Biochemist: A serine in a glycine-rich stretch marks this site on an alpha/beta fold hydrolase from the Terrabacteria group.

The target reads: MKFHEFGDKNLPPILLIHGGGSSWWNYLRQARILSEEYRIILPTLNGHGEEYQLDYVSTEDSALEILEYIKANCGGKLFAIGGVSLGGQIAMELLSLDSEIAE

Our starting minibinder reads: DDDDDDDDDASFVLVFPRSDAPPAPAAATARRVLPDVRLRISETRNDIIIQFSAPRDSDAYDDAVLRLLLAIFGRRRR

This is the structural model for those sequences.
Amino acid sequence: MKFHEFGDKNLPPILLIHGGGSSWWNYLRQARILSEEYRIILPTLNGHGEEYQLDYVSTEDSALEILEYIKANCGGKLFAIGGVSLGGQIAMELLSLDSEIAE
Amino acid sequence: DDDDDDDDDASFVLVFPRSDAPPAPAAATARRVLPDVRLRISETRNDIIIQFSAPRDSDAYDDAVLRLLLAIFGRRRR
């Protein structure tokens, strides 16, 4: 799983997860605008986009990879989480795994 | 056959923490900027969850996501 970031690392982090059959660039316009006030984090899910060679396993597996990135790079907290279809399911799974991550 | 598993609607889920901003302003803001979109708003003890559906892969959908994010998170300070 690969993560694309926009905006200063000191800004509030917002995670936006793309849907099935898409990739991180689906949010590119939003990221370019919002990154002046927010740190935008756009993952490319396994099995999608440039990560096409990796297997998508499950929403829980995807959420665990994302959680590890957030702990390592964002202090374990996100200002907001957004997701489209499949990405919305992963967002809800992420919240289920760690309810404090959305603080 | 593609009419069973191919939903034309894509859902968007936005989760943000309980914050200083009260839930009513966020909900009212979303309804104001997305009048054509059916919104579902859920409140938990710790989170505010806004959901909506729109035709998948549409410019209207991308525009709705942007408008919602800017309206809730983008502050115009003057």

How do they meet?

Structural biologist: The binder's first strand pairs with the target's Ile81 to Ser85, while its second helix covers target Leu16, Ile33 and Leu34. All structures and outcomes here are computed, plausible but untested by experiment.

Biochemist: In the opening round, is predicted binding lower or higher after F12N and F73Y?

Structural biologist: Far lower. Binder Phe12, on the first strand, originally covers target Tyr27 and Val84; Phe73, on the second helix, nestles against target Ile14, Tyr38, Phe79 and Ala80. Added polarity may suit these greasy surfaces poorly, but no reliable pose emerges to tell.

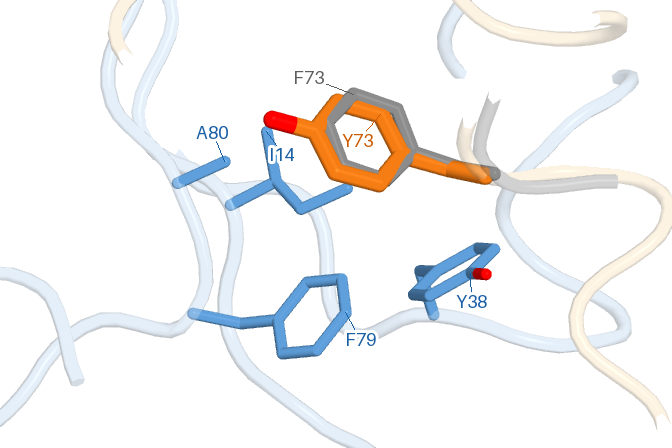
F73Y near target Ile14, Tyr38, Phe79 and Ala80, with the old side chain gray, the new orange and target residues blue. Throughout, dashed lines are the polar contacts of just the one model drawn; some don't hold up in repeat predictions, and the text doesn't count them.

Biochemist: Is the V13T, L66S variant expected to bind worse?

Structural biologist: No, better, so both stay. Binder Thr13 keeps its backbone bond to target Gly83 and adds contact with Met92. On the helix, binder Ser66 gives up target Ile33 but hydrogen-bonds to Gln30. Either could be responsible.

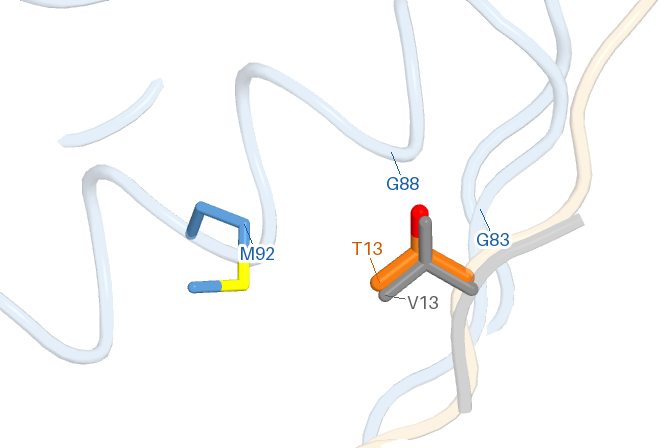
V13T beside target Gly83, Gly88 and Met92.

Biochemist: Are F12R and L69M favourable or unfavourable in the model?

Structural biologist: Strongly unfavourable. They replace the binder's ring over target Tyr27 and its helix leucine against target Leu16. Without a trustworthy pose, I cannot apportion blame.

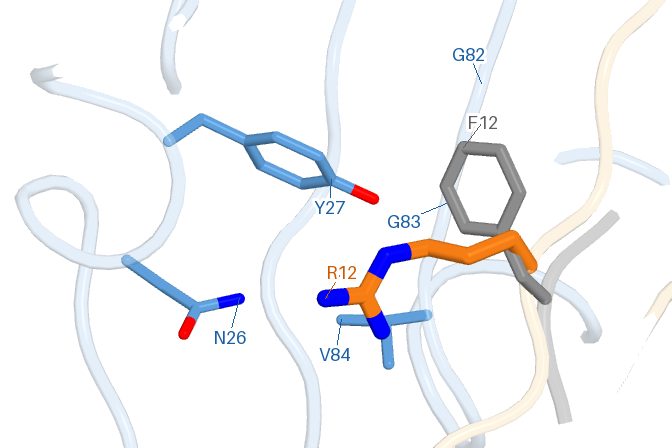
F12R with target Tyr27 and Gly82 to Val84.

Biochemist: Do V15I and D47N undermine the best design so far?

Structural biologist: No, they are predicted to build on it, and both carry forward. The larger binder Ile15 reaches target Ala91 and Met92 as well as Leu95, probably filling hydrophobic space. On the third strand, binder Asn47 hydrogen-bonds to the backbone of target Ala102, which aspartate only grazed.

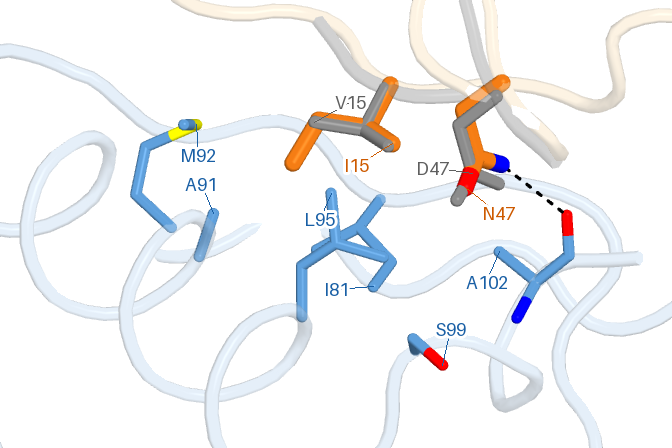
V15I and D47N near target Ala91, Met92, Leu95 and Ala102.

Biochemist: What would you expect D20H and N46H to do to binding?

Structural biologist: Probably nothing. In the binder's loops, His20 finds target Phe79, and His46 trades a hydrogen bond to target Ser99's backbone for one to Glu103. Neither is kept.

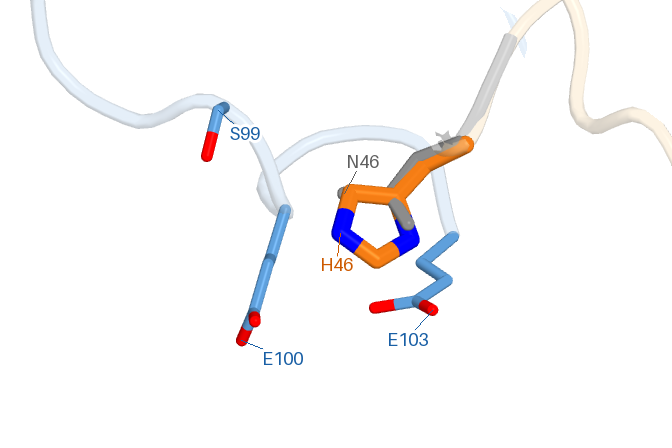
N46H near target Ser99, Glu100 and Glu103.

Biochemist: Is computed binding lower or higher after N46D and L69A?

Structural biologist: Lower. Binder Asp46 loses the bond to target Ser99 and brings negative charge near Glu100 and Glu103. Binder Ala69 is too short to reach target Leu16. Both plausibly cost something.

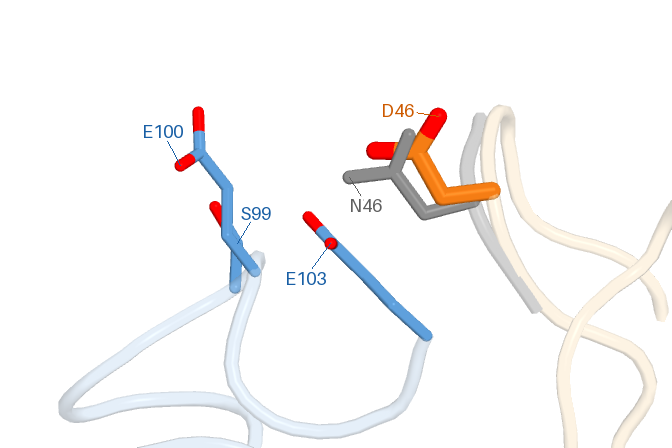
N46D near target Ser99, Glu100 and Glu103.

Biochemist: Is the D6P, P22I, N46H variant predicted to bind worse?

Structural biologist: No, about equally. Among these binder loop residues, Pro6 makes no lasting contact, Ile22 meets target Phe79, and His46 again bonds to target Glu103. The new contacts bring no net gain.

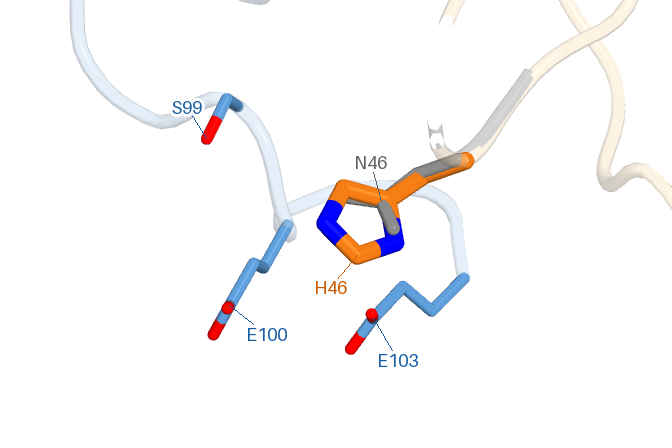
N46H beside target Ser99, Glu100 and Glu103.

Biochemist: Would you call N46H with L70R favourable or unfavourable?

Structural biologist: Neither; the prediction looks neutral. Binder His46 rests against target Glu100 without the old Ser99 bond. On the helix, binder Arg70 loses target Leu34 but keeps Ile33, perhaps through its aliphatic stem.

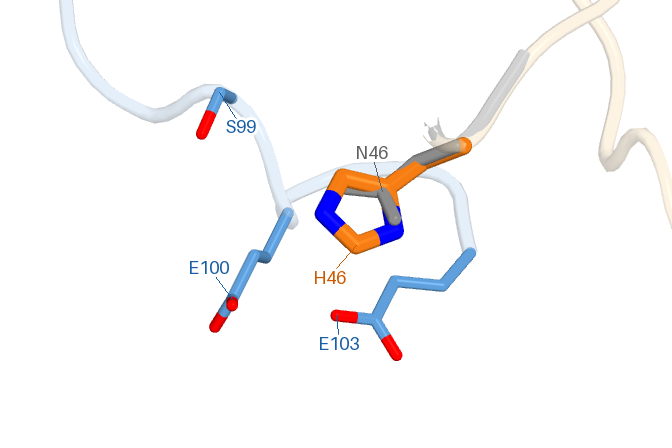
N46H with target Ser99, Glu100 and Glu103.

Biochemist: Do L14F and R75H undermine the modelled binding?

Structural biologist: Yes, they do. Binder Phe14 presses on target Gly82, which leucine only brushed, and the binder's loop residue 75 loses a faint contact with target Glu37. Crowding beside the paired strands is possible, but the contacts don't settle it.

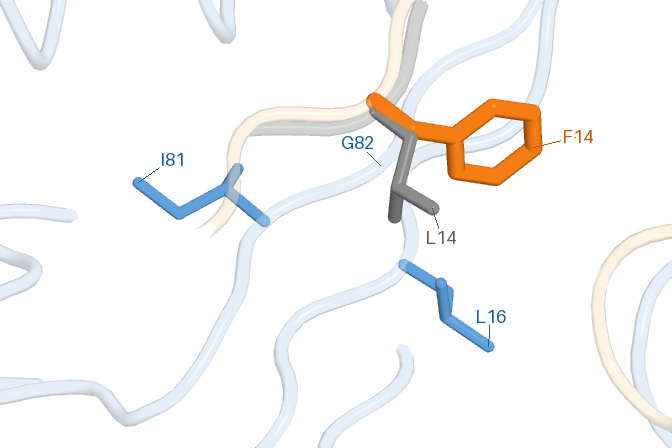
L14F near target Leu16, Ile81 and Gly82.

Biochemist: What should F16L, A27I and N46H do to binding strength?

Structural biologist: Probably strengthen it, and all are kept. Binder Leu16 remains marginal on the strand, Ile27 on the first helix has no steady contact, and His46 lies against target Ser99 and Glu100. Elsewhere, binder Phe73 gains target Leu34 and binder Arg76 bonds to target Tyr38. Since N46H featured in neutral rounds, the gain may be indirect.

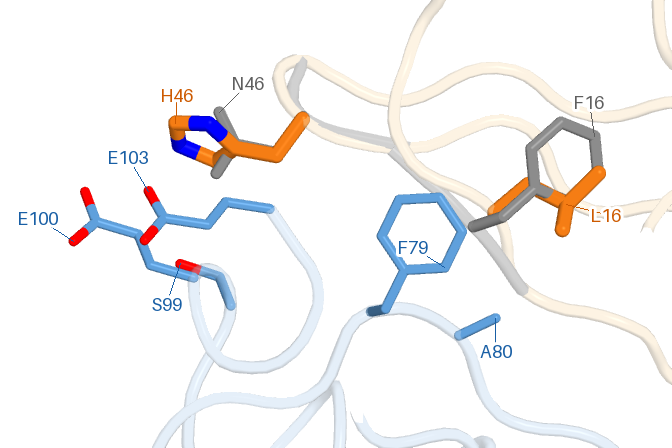
N46H and F16L with target Phe79, Ala80, Ser99, Glu100 and Glu103.

Biochemist: Is predicted binding lower or higher after H46Y, L69F and F73Y?

Structural biologist: Lower. Binder Tyr46 bonds to target Glu100, but the helix contacts rearrange. Binder Phe69 now meets target Ile14, Leu34 and Ala80, all of which binder residue 73 loses as tyrosine. The rings may compete for one hydrophobic patch.

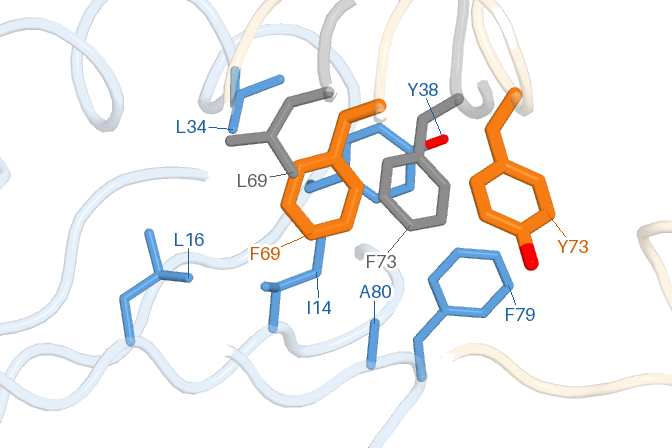
F73Y and L69F near target Ile14, Leu16, Leu34, Tyr38, Phe79 and Ala80, with the old binder overlaid on the new pose.

Biochemist: Is the L14F, I15Q variant expected to bind worse?

Structural biologist: Yes, much worse. Binder Gln15 bonds to target Ala91's backbone but loses Met92, placing a polar amide in hydrophobic surroundings. Binder Phe14 spreads over target Ala80 to Gly82, and binder Ser11 loses a bond to target Ser85. Phe14 also featured in an earlier loss, so glutamine may not be solely responsible.

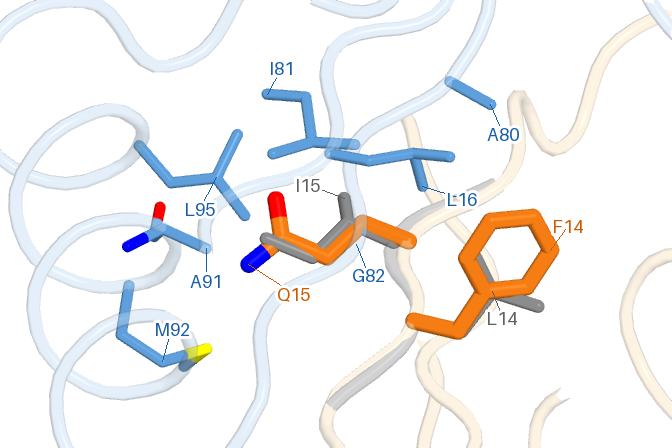
I15Q and L14F near target Ala80 to Gly82, Ala91, Met92 and Leu95.

Biochemist: Are F12R and G74F favourable or unfavourable in the model?

Structural biologist: Neither. Binder Arg12 retains only target Val84, and Phe74, in a binder loop, has no lasting contact. New contacts from binder Asp59 and Asp62 to target Arg29 and Gln30 may compensate. So arginine at 12 is not always ruinous.

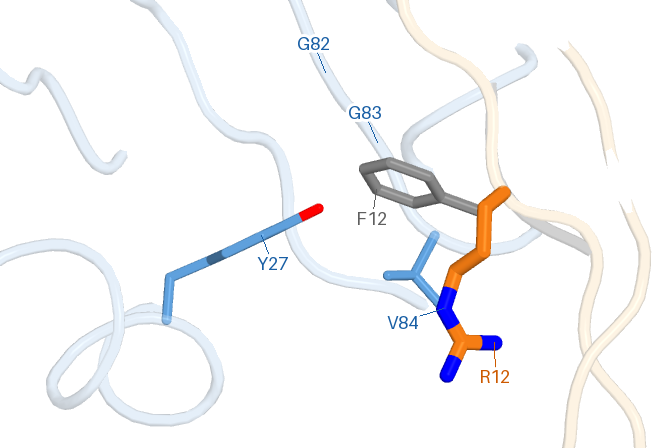
F12R beside target Tyr27 and Gly82 to Val84.

Biochemist: Do A10R and I15V undermine the best design so far?

Structural biologist: No, they are predicted to keep pace. Binder Val15 relinquishes target Ala91 and Met92, while Arg10, earlier on the strand, adds a backbone hydrogen bond to target Ser85. These may offset each other.

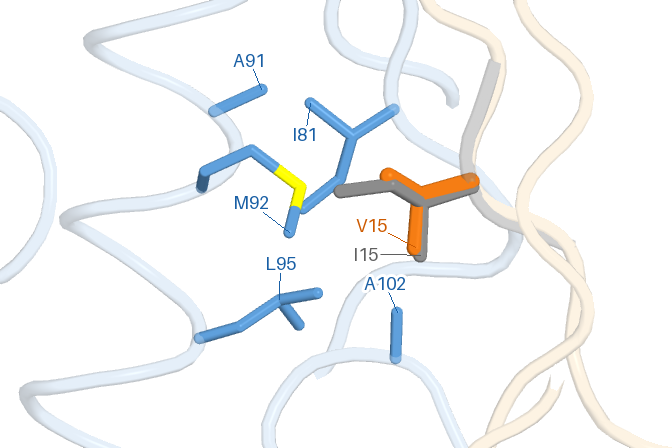
I15V near target Ile81, Ala91, Met92 and Leu95.

Biochemist: What do you expect Y61L and L69Q to do to binding?

Structural biologist: Probably nothing. On the binder's helix, Leu61 loosens its hold on target Val84, and Gln69 only skims target Leu16, Tyr27 and Gln30. The contacts don't explain this tolerance.

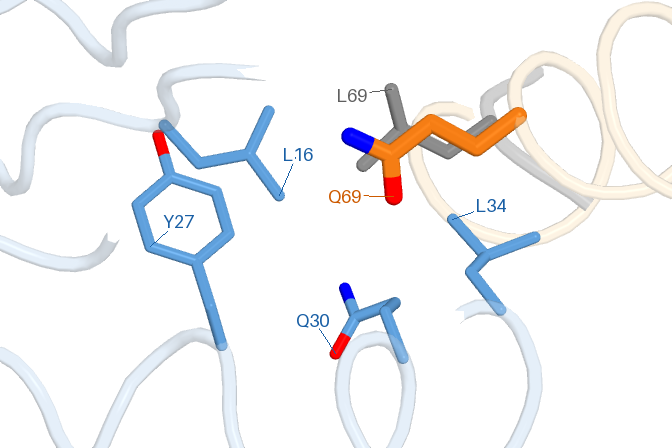
L69Q near target Leu16, Tyr27, Gln30 and Leu34.

Biochemist: Is computed binding lower or higher after L14V, I49L and Y61E?

Structural biologist: Essentially the same. Binder Val14 stays marginal, while Leu49, on the third strand, and Glu61 ease away from target Met92 and Val84 respectively. Those contacts seem secondary.

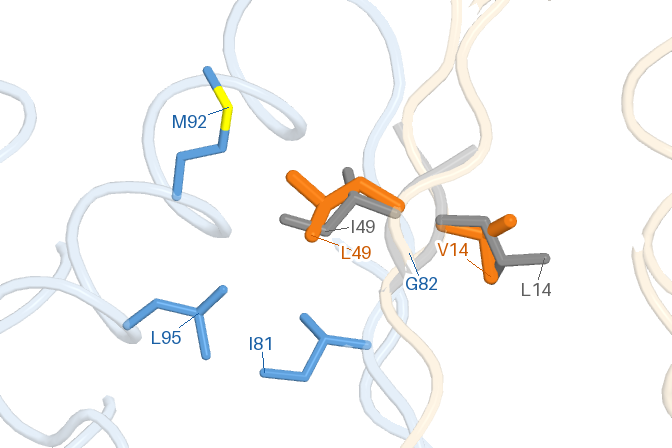
I49L and L14V near target Ile81, Gly82, Met92 and Leu95.

Biochemist: Is the F12Y, A60L variant predicted to bind worse?

Structural biologist: No, better, and both stay. Binder Tyr12 preserves the ring's contacts and adds a hydrogen bond to target Tyr27. Binder Leu60, on the second helix, has no steady target contact, so the hydroxyl is the likelier contributor, though it is not isolated.

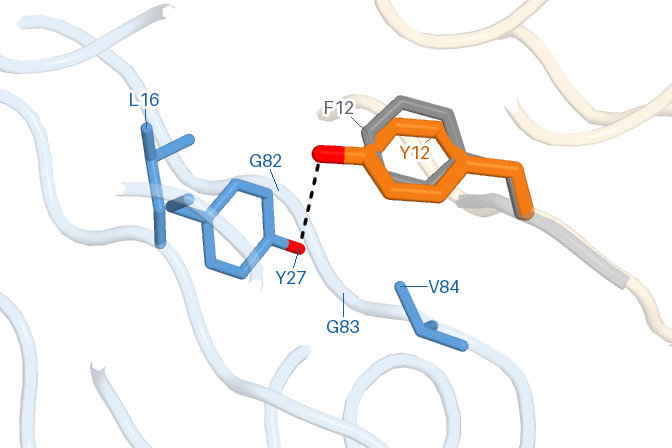
F12Y beside target Tyr27 and Gly82 to Val84.

Biochemist: Which design comes out best overall?

Structural biologist: That one, with far better predicted binding than the start and a confidently modelled interface. It carries F12Y, V13T, V15I, F16L, A27I, N46H, D47N, A60L and L66S.

Its sequence is: DDDDDDDDDASYTLILPRSDAPPAPAIATARRVLPDVRLRISETRHNIIIQFSAPRDSDLYDDAVSRLLLAIFGRRRR

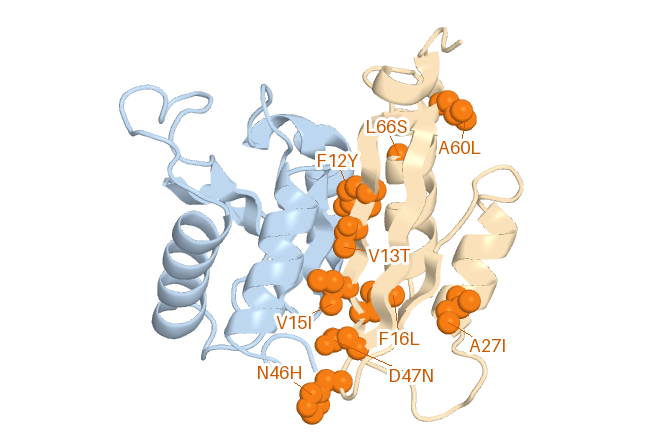
The final complex, target pale blue and binder pale orange, with side chains that differ from the start as orange spheres.

Biochemist: What does this target want from a binder?

Structural biologist: The predictions favour a strand whose residues 11, 13 and 15 pair with target Ser85, Gly83 and Ile81. They favour tyrosine at binder 12, against target Tyr27, and a branched hydrophobic residue at 15, facing target Leu95. On the binder's helix, Phe73 and Leu69 suit the greasy patch around target Ile14, Leu16 and Leu34. Neutral polar groups at binder 46 and 47 suit the target's Ser99 to Glu103 loop, while binder 49, 61 and 70 appear forgiving.

The substitutions to be wary of are F12N, L14F, I15Q, N46D, F73Y, and alanine, methionine or phenylalanine at binder 69. They appear only in designs predicted to bind worse, though always alongside other changes.